Interviewer: How does a nanobody grip a surface where greasy side chains lie beside charged loops? The target is a transcriptional regulator from Pseudomonadota, possibly one domain of it.

Target: MDLKTYLSEHSITQAAFAERLHVTQGAVSAWVGGRVPPIRVLQIEQATGGAVMRHELRPDLYPVESPAVAVA

Starting nanobody: QVQLVESGGGLVQAGGSLRLSCAASGSISSFDVLGWYRQAPGKQRELVAVIISLVGTYYADSVEGRSTISSDNAKNTVYLQLSSLKPEDTAVYYCNARSEDAETGAVLYNYWGQGTQVTVSS

In silico complex, binder last:
């Protein structure tokens, strides 16, 4: 699931999530609005217990396992 | 401003190996992402391998187990070793170096090389 949905479903504020990762709320707001820094991708995946996955955050760095059968 | 120049491509038989090099005109140690991408005719550019600073290396499924990405910061060079080459690996291979804001992920610098052709014959 995306990060915005995760925070909403678990009633976690952006400020609370920012504190969990030792970042600013502004950083979390930027992540929810679009882009996650490379160094944060795996940290966010772990902090969400795998609910928000690396390939959902940065598919340019962590492509989904080969979808060649699914695309064809 | 950093320039990236790929080399080491060419014609190779299936089952063979190649080592691609990407020489940078400046320091590569400051980039957050160093990577190799490829594009076959009529297809979209796809990830081959990436080094993510402070995180590790990651490979596309299509090359996992037969490729190795590495860097030599003293030589400002990124390498891609490909083995057990297949005709499906035929593509132009591009080197990429990126810096992104550590807090927001905003792209600060994004450099691409001009590419090197790899052709794998059956």
């Amino acid at each position: 699931m995306d990060l915005k949905t995760y925070l909403s479903e678990h009633s976690i504020t952006q400020a609370a999530f920012a504190e969990r990762l030792h970042v600013t709320q502004g950083a979390v707001s930027a992540w929810v609005g679009g882009r996650v820094p490379p160094i944060r991708v795996l940290q966010i995946e772990q902090a969400t217990g795998g609910a928000v996955m690396r390939h959902e955050l940065r598919p340019d760095l962590y492509p989904v396992e080969s979808p060649a059968v699914a695309v064809a | 401003q950093v320039q990236l120049v790929e080399s080491g491509g060419g014609l190779v038989q299936a089952g063979g190996s190649l080592r691609l090099s990407c020489a940078a005109s400046g320091s590569i140690s400051s980039f957050d992402v160093l990577g190799w991408y490829r594009q076959a005719p009529g297809k979209q550019r796809e990830l081959v391998a990436v080094i993510i600073s402070l995180v590790g290396t990651y490979y596309a499924d299509s090359v996992e187990g037969r490729s190795t990405i590495s860097s030599d910061n003293a030589k400002n060079t990124v390498y891609l070793q490909l083995s057990s080459l297949k005709p499906e690996d035929t593509a132009v291979y591009y080197c990429n170096a990126r810096s992104e804001d550590a807090e927001t992920g905003a792209v600060l610098y994004n450099y691409w090389g001009q590419g090197t052709q790899v052709t794998v014959s059956s």

Designer: It must cover the nonpolar patches while giving nearby charges partners. All structures and outcomes here are computed, not measured. Numbering runs sequentially along each chain, and residues are the binder's unless marked as target.

Interviewer: What does V55→T/E103→W do?

Designer: Predicted binding is weaker. In CDR2, V55 rests on target L42, while E103 in CDR3 hydrogen-bonds to target T24. Added polarity or bulk may disturb these contacts, but the variant cannot be placed reliably. The starting design remains the parent sequence.

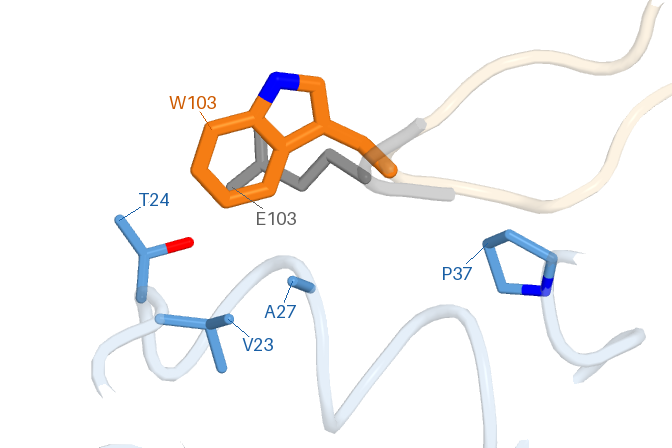
E103→W near target T24 and A27, with the old side chain gray, the new orange and target residues blue. In every panel, a dashed line is a polar contact in that particular model; a bond that most other predictions lack is treated as absent in the text.

Interviewer: And Y58→N/S99→R/A102→D?

Designer: The predicted effect is positive, and this becomes the parent sequence. In CDR2, N58 keeps tyrosine's contact with target Y62 and adds a hydrogen bond to target L61's backbone. In CDR3, D102 meets target I39, which alanine only grazes, while position 99 still lacks a steady partner. These gains may outweigh V33 losing target L61 and framework Y37 losing its bond to target D60.

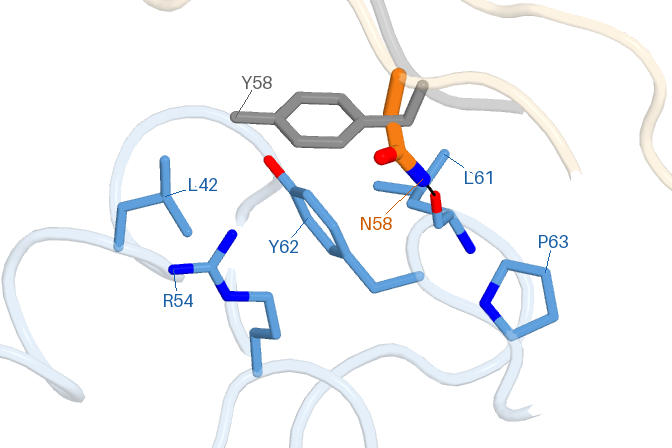
Y58→N beside target L61, Y62 and P63.

Interviewer: What about reverting two of those, N58→Y/D102→A?

Designer: That is computed to be unfavorable. Tyrosine bonds to the target backbone at P63 instead of L61, and alanine only brushes target I39. Since R99 stays, N58, D102 or both appear to contribute.

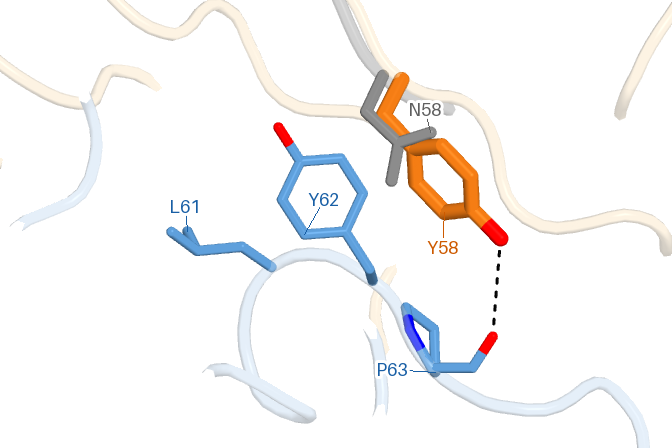
N58→Y with target L61, Y62 and P63.

Interviewer: How about T104→S/V107→E in CDR3?

Designer: Predicted binding is about the same, so the parent sequence stays. E107 turns a glancing contact with target R35 into a salt bridge, while serine, lacking threonine's methyl, loosens contact with target A30. The effects may cancel.

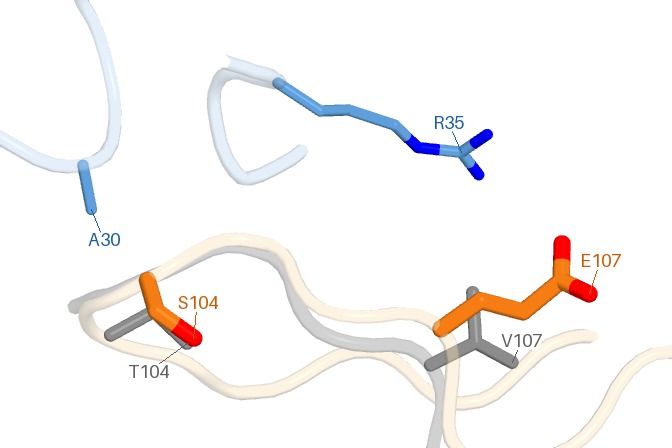
T104→S/V107→E near target A30 and R35.

Interviewer: I52→G/D102→T/T104→I?

Designer: Predicted binding is far weaker, with no dependable model of the complex. In the parent sequence, I52 of CDR2 sits against target P38, L61 and Y62. Glycine would leave that hydrophobic patch unfilled, though the mutations facing target I39 and A30 may also matter.

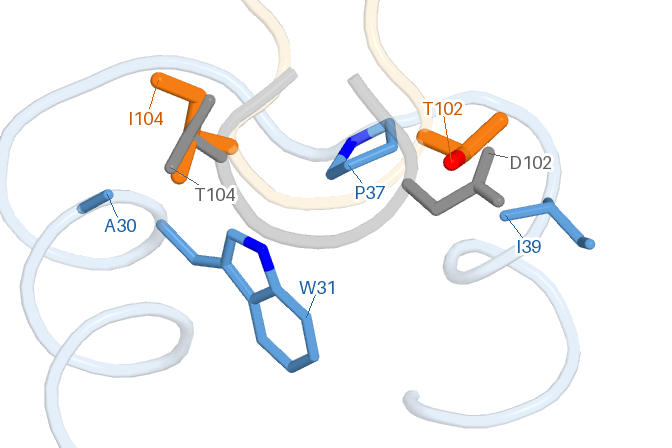
T104→I/D102→T near target A30, W31 and I39.

Interviewer: What happens with I52→Q/E100→G/V107→I?

Designer: The predicted effect is strongly negative, and the binder's placement is uncertain. Glutamine brings polarity to that hydrophobic patch, and glycine removes CDR3's salt bridges to target R35 and R58. Either could be costly, whereas V107 has little contact to lose.

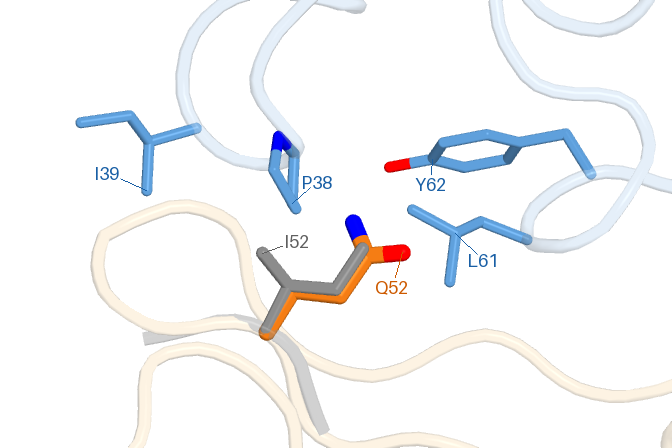
I52→Q, overlaid on the earlier pose, near target P38, L61 and Y62.

Interviewer: And E100→D/D102→M/G105→W?

Designer: It is computed to be highly unfavorable. D100 keeps both salt bridges but leaves target P38, and M102 hardly reaches target I39. Tryptophan covers target A27, A30, W31 and P37, yet G105's backbone bond to target R35 disappears, as does E103's to target W31. The bulk may displace CDR3.

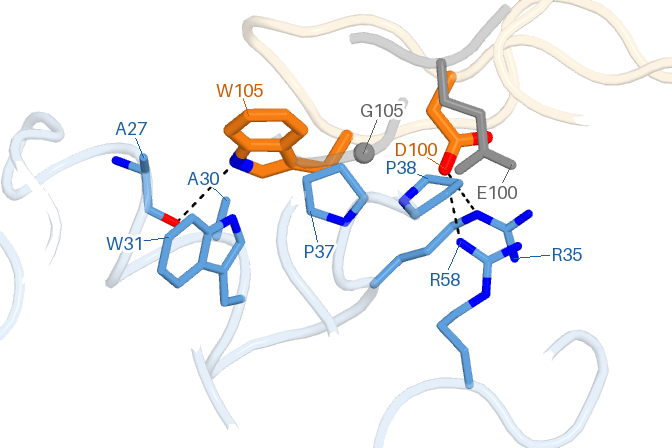
G105→W/E100→D with target W31, R35 and R58.

Interviewer: S53→G/E100→P/E103→V?

Designer: Predicted binding is much weaker. Proline retains target P38 without the salt bridges, and valine keeps the backbone bond to target W31 but cannot bond to target T24. Position 53 in CDR2 stays marginal, so the lost carboxylates are the likelier cause.

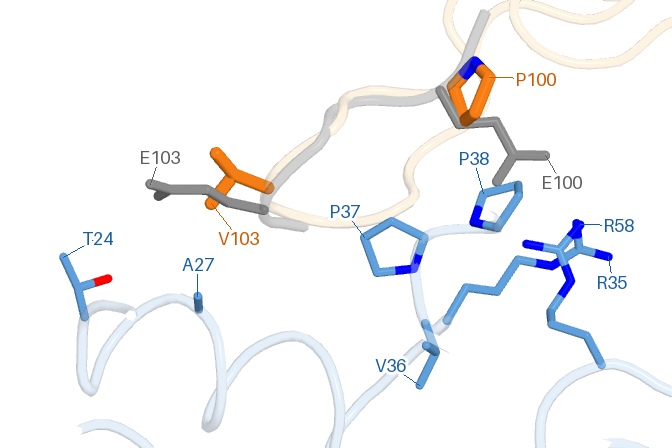
E103→V/E100→P near target T24, R35 and R58.

Interviewer: What about D32→S/L54→G, in CDR1 and CDR2?

Designer: Predicted binding is stronger, and both mutations enter the parent sequence. Position 32 skims target P38 before and after, and neither L54 nor G54 has a steady partner here. V33 regains target L61, while E100 comes near the like-charged target D60. These contacts don't clearly explain the gain.

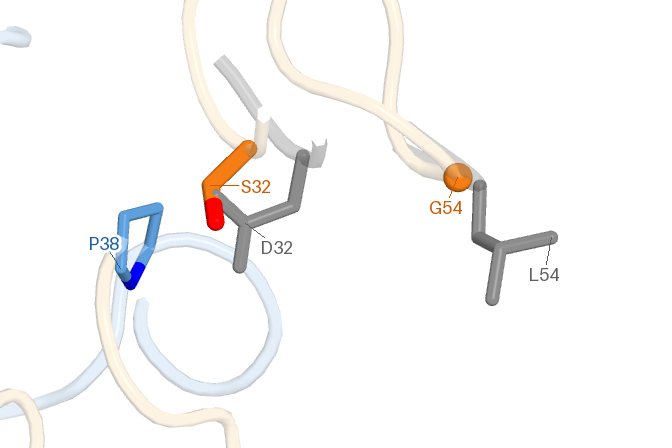
D32→S/L54→G with target P38.

Interviewer: V33→A/I52→N/E103→D?

Designer: The predicted effect is large and negative, and no trustworthy pose emerges. V33 in CDR1 and I52 both cover target P38 and L61, which smaller or polar replacements probably do poorly. Aspartate may also fall short of target T24.

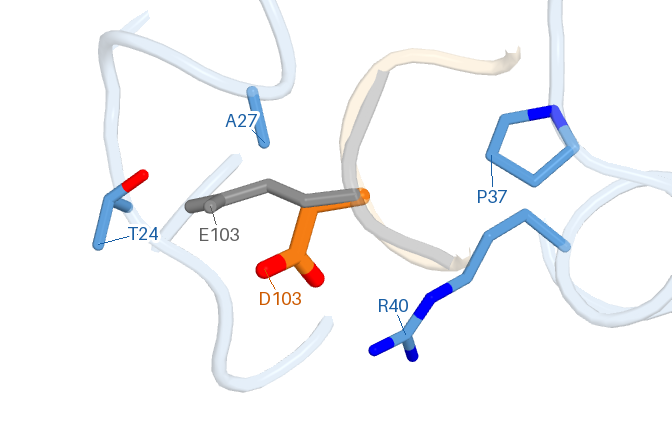
E103→D near target T24, A27 and R40.

Interviewer: How does S32→P/T104→Q/G105→S fare?

Designer: This variant is computed to be very unfavorable. S105 bonds to the target backbone at A30 and R35, but Q104 loosens its hold on target A30 and P32 leaves target P38. V33 and I52 both lose target L61, which may outweigh the added bonding.

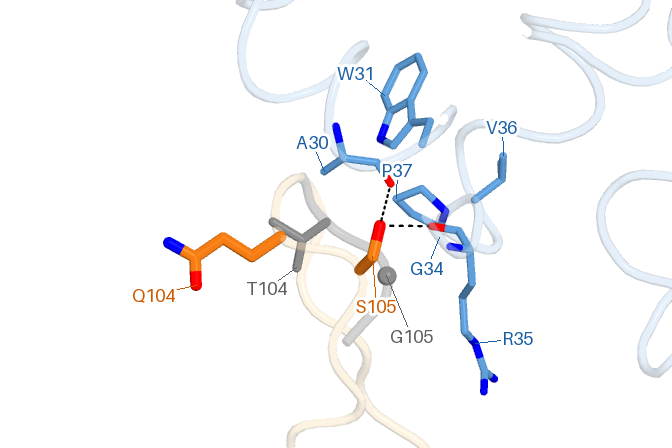
G105→S/T104→Q beside target A30 and R35.

Interviewer: N58→Y/T104→G/G105→L?

Designer: Predicted binding is far weaker. Tyrosine gains target P63 but gives up the bond to target L61, G104 leaves target A30, and L105 loses the backbone bond to target R35. The loop may need glycine's backbone freedom specifically at 105.

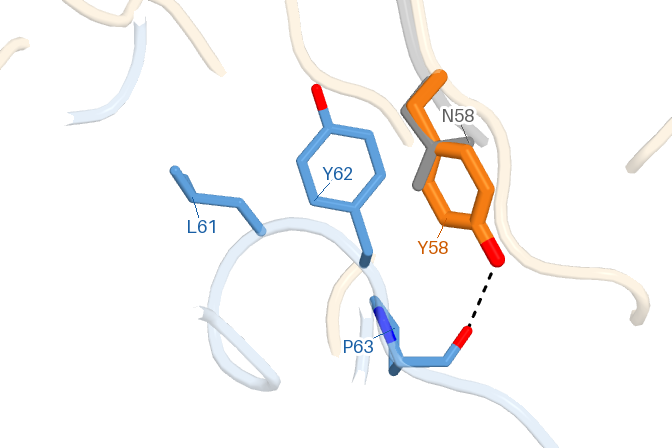
N58→Y alongside target L61, Y62 and P63.

Interviewer: And N58→R/T104→Y/G105→L?

Designer: The predicted effect is sharply negative. Larger residues replace those meeting target L61, A30 and R35. Crowding is plausible, but the modelled arrangement is too uncertain to show it.

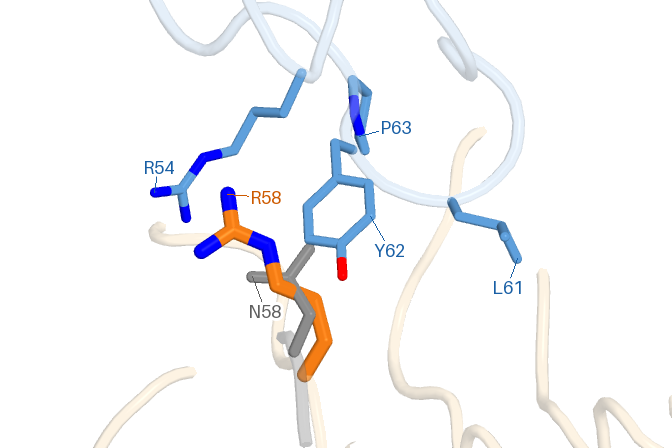
N58→R near target R54, L61 and Y62.

Interviewer: What does V55→G/R98→Y/E103→G do?

Designer: It is computed to be strongly unfavorable, and the binder shifts. G55 abandons target I39 and L42, and G103 abandons target T24, A27 and W31. In CDR3, Y98 trades a salt bridge with target D60 for contact with target P38 and L61 and a hydrogen bond to target R58, apparently too little compensation.

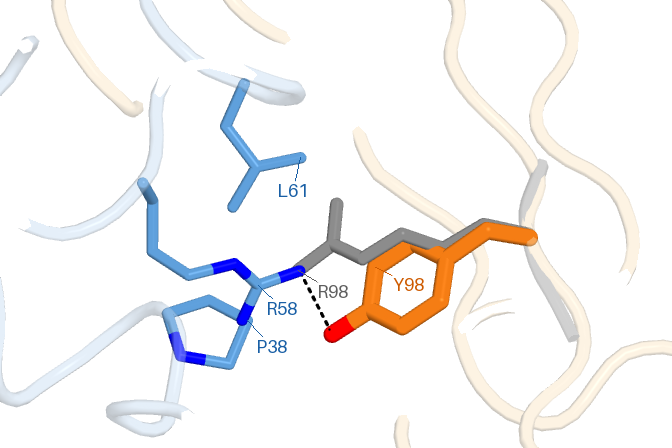
R98→Y near target P38, R58 and L61, with the old binder overlaid on the new pose.

Interviewer: S32→G/T104→K/G105→Y?

Designer: Predicted binding is much weaker. K104 still touches target A30, but G32 leaves target P38, and Y105 leans on target R35 without glycine's backbone bond. Hydrophobic contacts with target L61 and L42 are lost elsewhere, suggesting a wider disturbance.

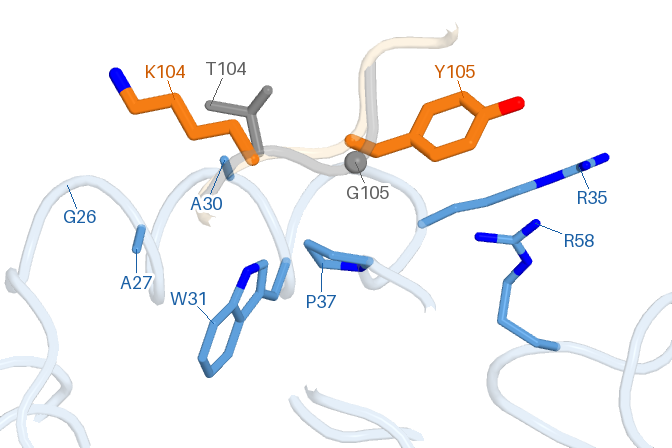
G105→Y/T104→K around target A30, W31 and R35.

Interviewer: How about S32→P/E103→D?

Designer: The predicted effect is negative. Aspartate keeps target A27 and W31 but loses the hydrogen bond to target T24, so reach may matter beyond charge. Proline could contribute too: as in the other P32 variant, V33 and I52 lose target L61.

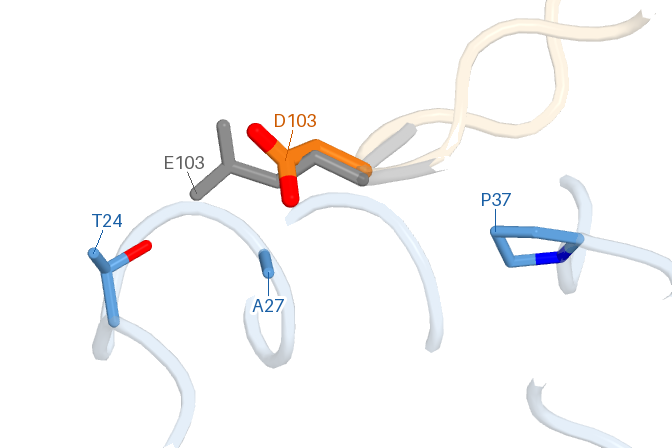
E103→D with target T24, A27 and P37.

Interviewer: V33→T/N58→K/D102→A?

Designer: Predicted binding is far weaker. T33 preserves valine's contacts, and position 102 is peripheral before and after. Lysine gains a salt bridge with target E65 but loses the bond to target L61. That exchange may be a poor one, especially as L47 also loses target L61 and V55 loses target L42.

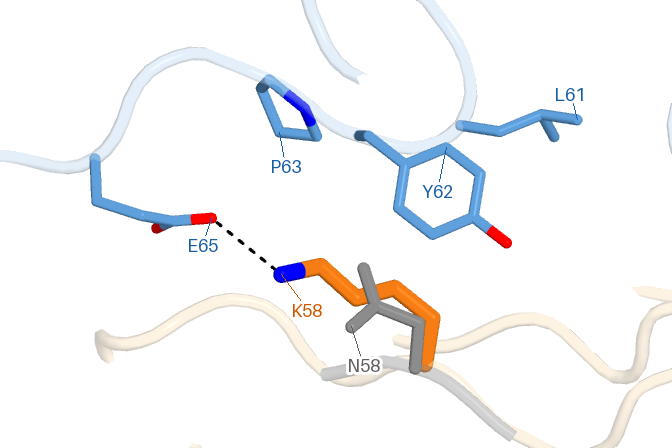
N58→K near target L61, Y62 and E65.

Interviewer: Which design comes out best overall?

Designer: The one carrying D32→S/L54→G/Y58→N/S99→R/A102→D. Its predicted binding is far stronger than the starting design's, and its interface is modelled with confidence.

Final nanobody: QVQLVESGGGLVQAGGSLRLSCAASGSISSFSVLGWYRQAPGKQRELVAVIISGVGTNYADSVEGRSTISSDNAKNTVYLQLSSLKPEDTAVYYCNARREDDETGAVLYNYWGQGTQVTVSS

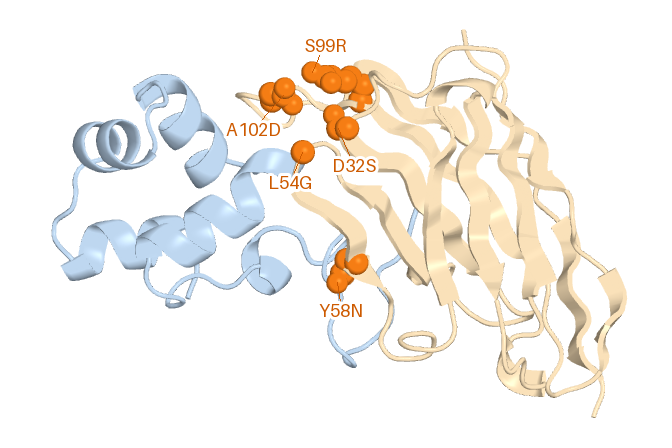
The final complex, with the target pale blue, the binder pale orange and the changed side chains as orange spheres.

Interviewer: So what does this target want from a binder?

Designer: The predictions favor hydrophobic side chains at 33, 47, 52 and 55, covering target P38, I39, L42 and L61 through P63, with asparagine at 58 bonding to the target backbone. In CDR3, they favor R98 opposite target D60, E100 against target R35 and R58, and E103 long enough to reach target T24, followed by compact T104 and G105.

They disfavor variants that shrink I52 or make it polar, strip those carboxylates, or put a side chain at 105, even when new contacts appear. Because the mutations come in groups, each residue's share remains an inference.